# Tuning an antibody against TsaE

The antibody Fv in this study covered a loop-rich surface on TsaE, a tRNA threonylcarbamoyladenosine biosynthesis protein from Gammaproteobacteria. Acidic side chains dotted this surface, which also held a hydrophobic patch and ran out to the end of the chain.

Target sequence: MSEPEAFHTTTEAETLALGKKLAARLSDGGIVYLSGDLGVGKTTLVRGLLRALGFAGRVKSPSYGLIESYEVDGLAVHHLDLYRLGHGEEIAYLGLEDLIDEGTLLLIEWPERGEGWLPTADWLIHIDDHAGEGQRRIRLEANARSD

Starting design: VH: DVQLQESGPSLVKPSQTLSLTCSVTGDSISRRRWSWIRKFPGNRLEYMGYVSQEGITVYNPSLKSRISITRDTSKNQYYLDLNSVTTEDTATYYCANLRRHYWGQGTLVTVSA VL: DIVLTQSPATLSVTPGNSVSLSCRASQSVNGFLHWYQQKSHESPRLLIKYASTRLSGIPSRFRGRGRGTRFRLSINSVETEDFGMYFCQQDFLRPITFGGGTKLEIK

Here is the predicted structure of the unmutated complex.
């Protein structure tokens, strides 16, 4: 029984609020894949999540630097955006192992750009422009895959 | 200070279900993921699976048809059931949290007729 | 499954000498490789996480290095307390796997 849980949002505020609901599920850390087309709200969801975990500062898009890092009450959060990744092999040089600790949450946008080079995710989140009327569908799945 | 303690029978007959309990003190099991790992004679270690803080299980494919990991948050315990055991399941069984580096002391379970 | 092959299977050493243990992965695990020590009748003890990071309280004579498919654990000036089993473990891909171990014993 691992059917994706689905949520629908019609505004940025609703997407922020969904990020808050997900915070409790992710507060122990882990690896999260965020997928969806450009502009569907992945970074907005991340902003909501970070605020719910207690981060009060400015949340920046990692588009140019690949990684933005945050510290929230003993939880290290690393937000990666692989959109600009030229080749998945480049991930081997990012030093992900240097970022990870007991209380690390790793949020990876555009994980398909790193296919074959990323560690197994604990959570899969997919956002799409369902019905194409500003409505977003967010599908959340705990990765129960054995392999 | 977090402590994990395995308990259960030390002898199980072939074809029966091996059932173990892990009692956790010093942390709430609802906040973490919790694993079972076993060590065979000859010192080979096998990761068996975990239960997440939301109750989702992930099992080693080699055991998926036989293994069940469950929990009781009110008792702060989680459990291993391994069905249809054979002598090849004789091992020392550990409860663990690998991310936080917690291990129980281990309990030897012998499967013998 | 990612197979971790440890060598040698047994390593005999006189206390005071230095040793190096090998772990080879069947495919890249990047830096997601960890080293455990297990003494008789004890639980595994994590020594090195993520290839090279010693846990708090682990003596500096233990050093890990490597990336990708080839990893080594070095023990400089082995002490009598160091004898026991050593295992590598990866958590890059599921399922989590362990190496077959190296037994470090007194010569």
């Amino acid at each position: 029984m691992s059917e994706p849980e689905a949520f629908h949002t019609t505004t940025e505020a609703e997407t922020l609020a969904l990020g808050k609901k997900l915070a409790a599920r992710l507060s122990d850390g882990g690896i999260v894949y965020l997928s969806g087309d450009l502009g569907v709200g992945k970074t907005t969801l991340v902003r909501g999540l970070l605020r719910a975990l207690g981060f009060a500062g400015r949340v920046k898009s990692p588009s140019y630097g690949l990684i933005e890092s945050y510290e929230v009450d003993g939880l290290a959060v690393h937000h990666l955006d692989l959109y600009r990744l030229g080749h998945g092999e480049e991930i081997a040089y990012l030093g992900l192992e240097d970022l990870i600790d007991e209380g690390t949450l790793l949020l990876i946008e555009w994980p398909e750009r790193g296919e074959g080079w990323l560690p197994t995710a604990d959570w899969l989140i997919h956002i799409d422009d369902h019905a194409g009327e500003g409505q977003r569908r967010i599908r959340l799945e705990a990765n129960a895959r054995s392999d | 200070d977090v402590q994990l303690q395995e308990s259960g029978p030390s002898l199980v007959k072939p074809s029966q279900t091996l059932s173990l309990t892990c009692s956790v003190t010093g942390d709430s099991i609802s906040r973490r993921r919790w694993s079972w790992i076993r060590k065979f004679p000859g010192n080979r270690l096998e990761y068996m699976g975990y239960v997440s803080q939301e109750g989702i299980t992930v099992y080693n494919p080699s055991l998926k048809s036989r293994i069940s990991i469950t929990r009781d948050t009110s008792k702060n315990q989680y459990y291993l059931d391994l069905n249809s055991v054979t002598t090849e399941d004789t091992a020392t069984y550990y409860c663990a949290n690998l991310r936080r580096h917690y291990w129980g002391q281990g309990t030897l379970v012998t499967v013998s007729a | 499954d990612i197979v971790l092959t440890q060598s040698p299977a047994t390593l005999s050493v006189t206390p005071g000498n230095s040793v190096s243990l090998s772990c080879r992965a069947s495919q890249s695990v990047n830096g997601f490789l960890h080293w455990y020590q297990q003494k008789s009748h004890e639980s595994p003890r994590l020594l090195i996480k993520y290839a090279s990071t010693r846990l708090s309280g682990i003596p500096s004579r233990f050093r890990g290095r490597g990336r990708g498919t080839r990893f080594r654990l070095s023990i400089n000036s082995v002490e009598t307390e160091d004898f026991g089993m050593y295992f590598c473990q990866q958590d890059f891909l599921r399922p989590i796997t362990f190496g077959g171990g190296t037994k470090l014993e007194i010569k």

Residues are numbered sequentially along each chain, and those without a heavy-chain or light-chain label belong to TsaE. However plausible they look, all structures and binding effects here were computed, not measured.

## 1. Heavy-chain R33I and light-chain L93R

Heavy-chain R33, in CDR-H1, formed a salt bridge with D122, while light-chain L93, in CDR-L3, only grazed L118 and T120. Predicted binding was greatly reduced, and the complex could not be modelled reliably. Isoleucine cannot pair with an aspartate, a possible cause, but the two mutations were not separated.

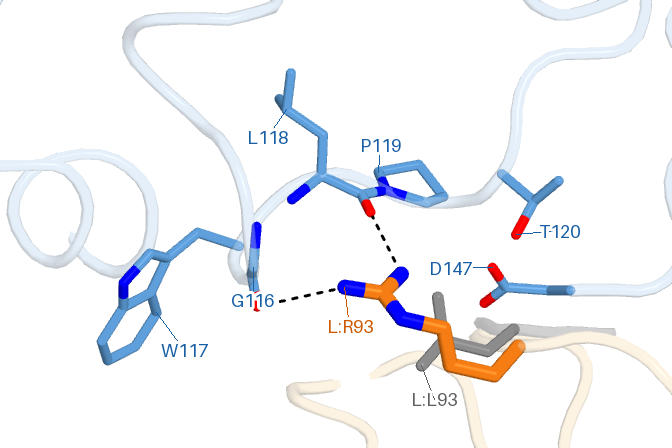
Light-chain L93R near L118, T120 and D147, with the old side chain gray, the new one orange and target residues blue. Here and below, any dashes link polar atoms that lie close in one sampled model; the description keeps to bonds found in a majority of the models.

## 2. Heavy-chain R32K and light-chain L93E

Heavy-chain R32, in CDR-H1, paired with D28, and light-chain L93 sat at the edge of the interface. This design underperformed the start in silico. The lysine kept the salt bridge, and the glutamate merely brushed T120. Lysine's more limited hydrogen bonding, or extra negative charge near an acidic surface, may have been responsible.

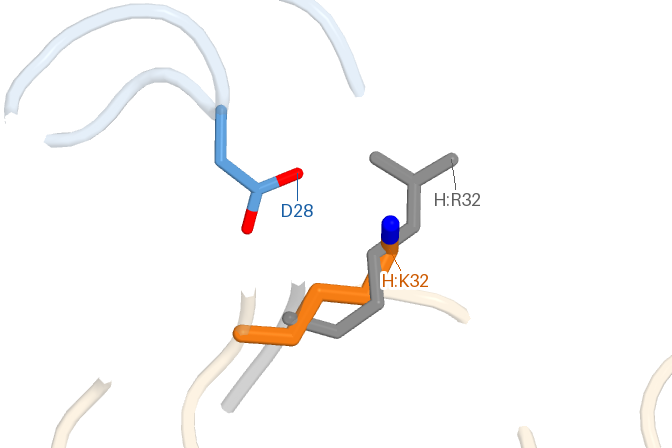
Heavy-chain R32K beside D28.

## 3. Heavy-chain V58D and light-chain D91S

Heavy-chain V58, in CDR-H2, rested against A144, whereas light-chain D91, in CDR-L3, had no lasting target contact. The calculation strongly disfavored the pair and found no dependable binding position. A carboxylate is an awkward neighbor for alanine's methyl group, though light-chain D91 may also have supported its own loop.

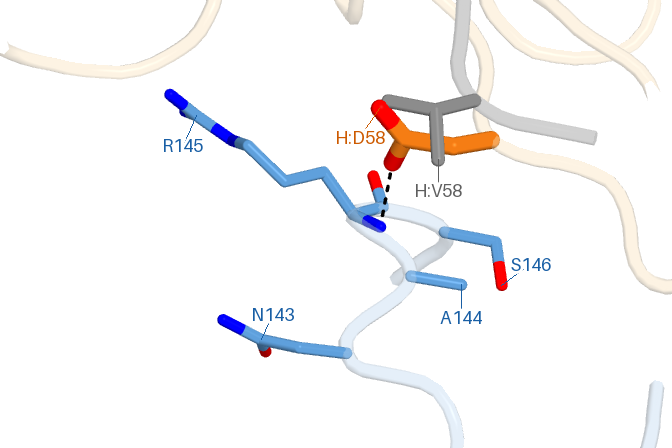
Heavy-chain V58D with the target stretch from N143 to S146.

## 4. Light-chain Y50F

Light-chain Y50, in CDR-L2, lay against E97 and I100. Predicted binding was essentially unchanged, so the starting design stayed. Phenylalanine kept both contacts, suggesting that the ring did the work and the hydroxyl was dispensable.

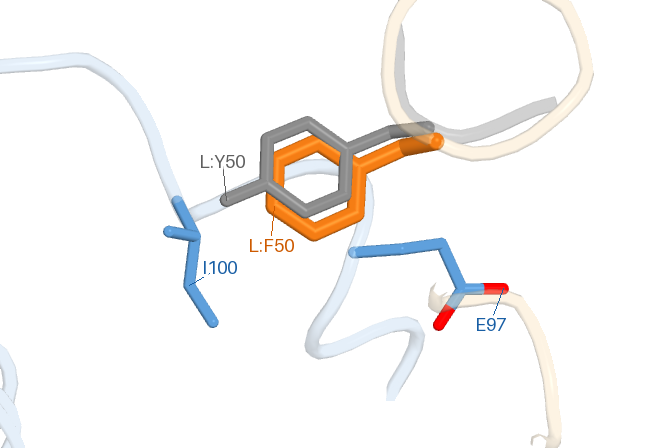
Light-chain Y50F next to E97 and I100.

## 5. Heavy-chain V58L and Y59F

Heavy-chain V58 touched A144, and the backbone of neighboring heavy-chain Y59 hydrogen-bonded to S146. The result was a poorer predicted binder. Leucine still reached A144, but the bond to S146 disappeared, and light-chain R94 no longer nestled against N143 and D147. Since phenylalanine has the same backbone as tyrosine, a local shift seems likely.

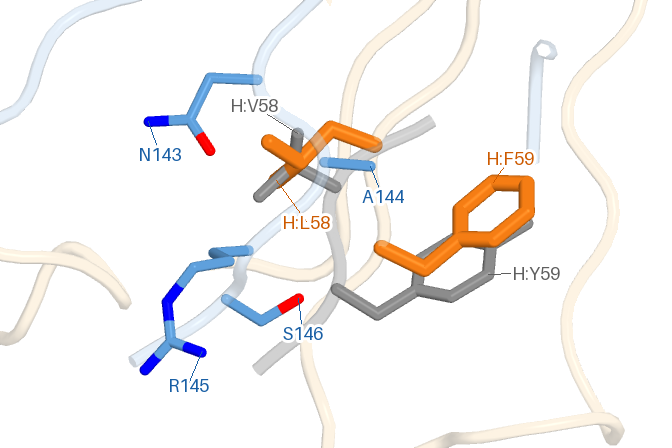
Heavy-chain V58L and Y59F near A144 and S146.

## 6. Heavy-chain S52E and light-chain N30H

Heavy-chain S52, in CDR-H2, made no consistent contact, and light-chain N30, in CDR-L1, skimmed I91, A92 and W117. Predicted binding improved, making this the best design so far. The glutamate met W123, while the histidine leaned on W117 and hydrogen-bonded to the G116 backbone. Either could have helped by engaging a tryptophan, apparently outweighing lost hydrogen bonds to A92 and S146. Both were carried forward.

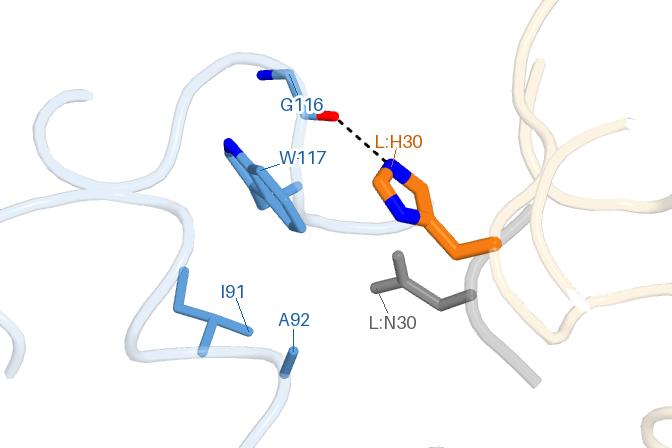
Light-chain N30H among I91, A92, G116 and W117.

## 7. Heavy-chain R100S and light-chain F92N

Heavy-chain R100, in CDR-H3, made a salt bridge with D28. Light-chain F92, in CDR-L3, covered W117, L118 and P119, and its backbone bonded to T120. This design was predicted to bind far worse than the best so far, and its placement on TsaE was uncertain. Small polar residues had replaced both a charge partner and a hydrophobic anchor, and either loss could have been decisive.

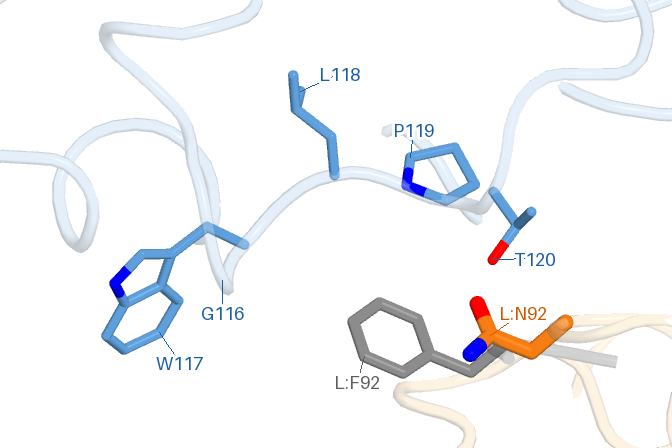
Light-chain F92N facing W117, L118, P119 and T120.

## 8. Heavy-chain Q53V

Heavy-chain Q53, in CDR-H2, hydrogen-bonded to the backbone of R25, a helix residue. The mutation outperformed the best design so far in silico and was kept. Valine traded that bond for close contact with R25. Heavy-chain I56 also reached W123, and heavy-chain R99 gained a salt bridge with D28 and a bond to the G29 backbone. The compact side chain may have let the heavy-chain loops settle more snugly.

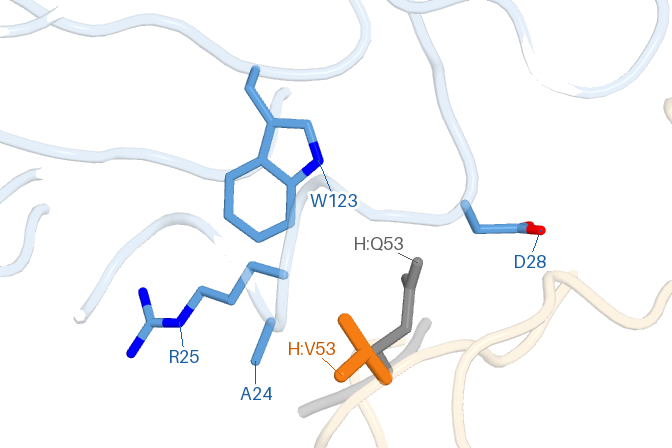
Heavy-chain Q53V near A24, R25, D28 and W123.

## 9. Heavy-chain V58H

Heavy-chain V58 still sat against A144. With histidine there, predicted binding was reduced. The ring touched both N143 and A144, but heavy-chain I56 lost W123 and heavy-chain H101 drew back from E102. Extra bulk may have nudged the antibody away from better contacts elsewhere.

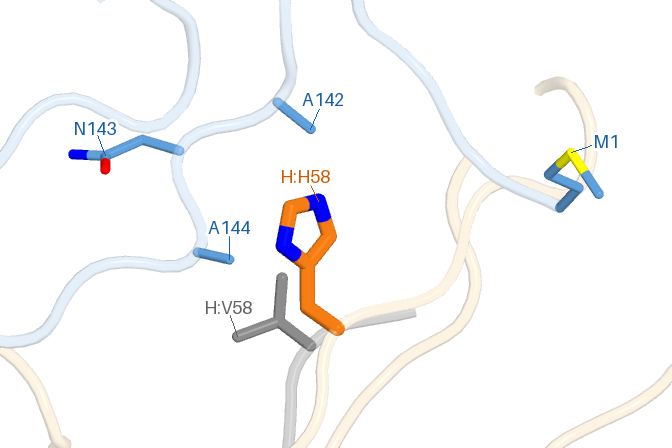
Heavy-chain V58H beside A142, N143 and A144.

## 10. Light-chain Y50F and L93R

Light-chain Y50 contacted E97 and I100, and light-chain L93 by now rested on D147. The calculation favored this combination, which became the best design so far. Phenylalanine preserved its contacts, while arginine stayed against D147 and added a hydrogen bond to the L118 backbone.

Light-chain Y50F had been neutral in an earlier background, so the arginine was the likelier contributor, though it was never tested alone. Its success here also cast suspicion on heavy-chain R33I in design 1.

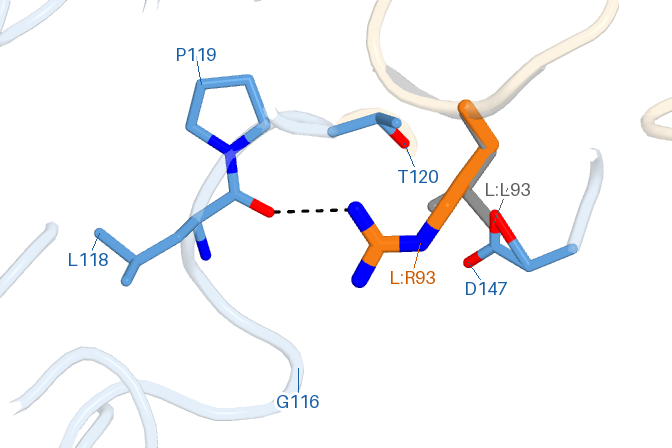
Light-chain L93R with L118, T120 and D147.

## 11. Heavy-chain E54N

Heavy-chain E54, in CDR-H2, lay along R25 and formed a salt bridge with it. Predicted binding hardly moved, and the mutation was not kept. Asparagine gave up the charge pair but touched both R25 and W123. Other contacts were reshuffled, with heavy-chain E52 meeting W123 yet coming close to the like-charged D28. Gains and losses seem to have cancelled.

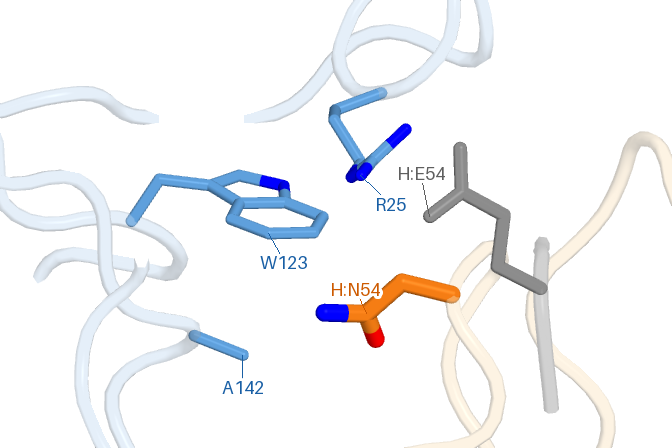
Heavy-chain E54N near R25, W123 and A142.

## 12. Light-chain G31R and P95L

The backbone of light-chain G31, in CDR-L1, hydrogen-bonded to E97, and light-chain P95, in CDR-L3, lightly touched S146. The design was predicted to bind worse. Arginine replaced the backbone bond with a salt bridge to E97, while leucine stayed marginal. However, E102 lost its salt bridge to light-chain K49 and its hydrogen bond to heavy-chain H101. Replacing either glycine or proline can reshape a loop, which might explain these distant losses.

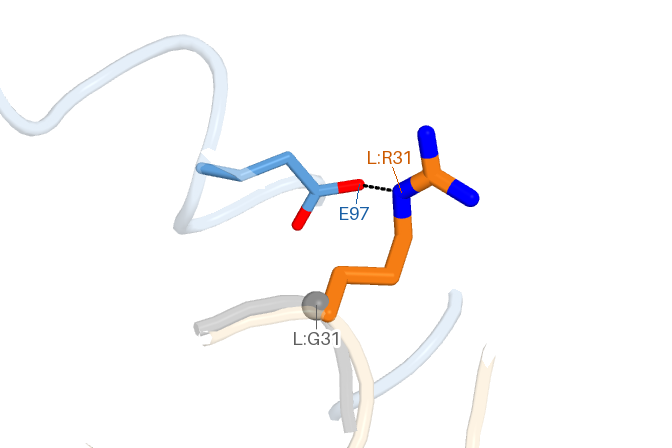
Light-chain G31R beside E97.

## 13. Light-chain H30Q and R94L

Light-chain H30 engaged G116 and W117. Light-chain R94, in CDR-L3, touched T120, paired with D122 and bonded to the backbones of N143 and D147. These mutations were disfavored by the calculation. Glutamine found A92 and the W117 backbone, but leucine retained only T120. Losing the arginine's polar network was a plausible cause, although the glutamine may have contributed.

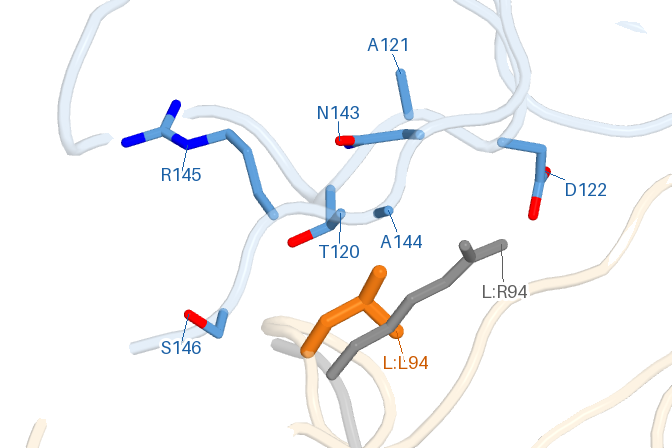
Light-chain R94L with T120, D122 and N143.

## 14. Heavy-chain V58Y and light-chain P95L

Heavy-chain V58 contacted A144, and light-chain P95 just reached S146. In silico, this design underperformed the best so far. Both new residues hydrogen-bonded to S146, the leucine through its backbone, and tyrosine kept A144. Meanwhile light-chain K49 lost E102, and light-chain F92 lost one of its bonds to T120. A closer hold on the target's tail may have come at the expense of more valuable contacts.

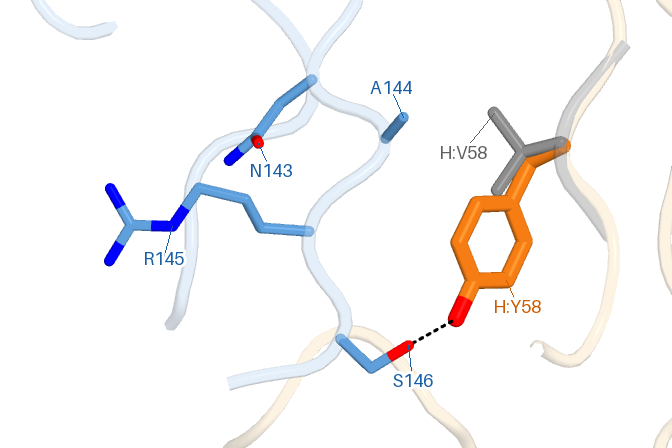
Heavy-chain V58Y near A144 and S146.

## 15. Heavy-chain E52L and light-chain F32Y

Heavy-chain E52 by now only brushed W123, while light-chain F32, in CDR-L1, pressed against E97, I100 and P119. Predicted binding fell. Leucine made fuller contact with W123 and tyrosine kept the same neighbors, so the local contacts did not explain the drop. Elsewhere, heavy-chain R99 lost its salt bridge with D28, and heavy-chain E54 sat less closely against R25.

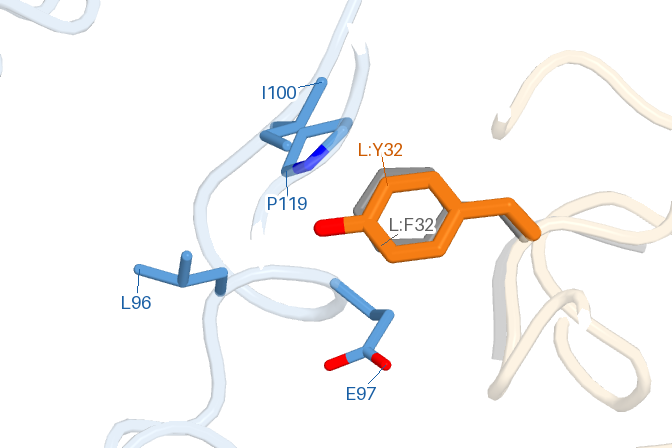
Light-chain F32Y among E97, I100 and P119.

## The final design

Design 10 was the best overall, carrying heavy-chain S52E and Q53V and light-chain N30H, Y50F and L93R. It was predicted to bind far better than the start, with a confidently modelled interface.

Final sequence: VH: DVQLQESGPSLVKPSQTLSLTCSVTGDSISRRRWSWIRKFPGNRLEYMGYVEVEGITVYNPSLKSRISITRDTSKNQYYLDLNSVTTEDTATYYCANLRRHYWGQGTLVTVSA VL: DIVLTQSPATLSVTPGNSVSLSCRASQSVHGFLHWYQQKSHESPRLLIKFASTRLSGIPSRFRGRGRGTRFRLSINSVETEDFGMYFCQQDFRRPITFGGGTKLEIK

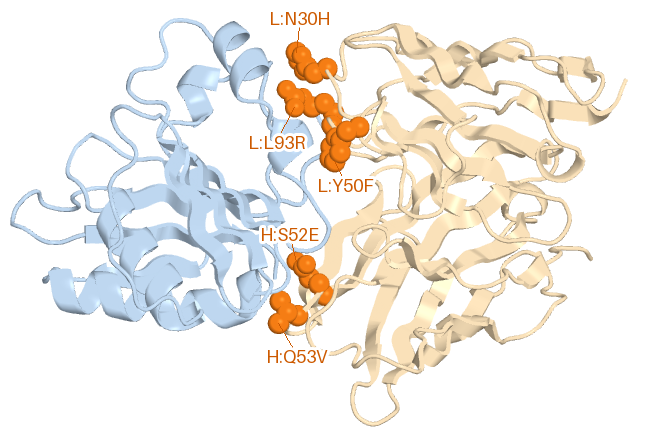
The final complex, with TsaE pale blue, the antibody pale orange and side chains that differ from the start as orange spheres.

## What TsaE wants from a binder

The predictions favor positive charge facing the acidic residues. Heavy-chain R32, R99 and R100 met D28, heavy-chain R33 and R99 and light-chain R94 met D122, and light-chain framework residues K49 and R67 served D101, E102 and E97.

They also favor rings over the hydrophobic patch: light-chain F92 on W117, L118 and P119, light-chain F32 and F50 around I100, and light-chain H30 beside W117. Light-chain H30 and R93 also supplied hydrogen bonds to the target backbone. Compact valines suited heavy-chain positions 53 and 58, against R25 and A144, whereas the charge at heavy-chain 54 and the hydroxyl at light-chain 50 appeared optional.

The calculations argue against removing the interface arginines or light-chain F92, enlarging or charging heavy-chain V58, and replacing light-chain P95, although most of that evidence came from paired mutations. A new local contact was often a poor trade when established ones loosened elsewhere.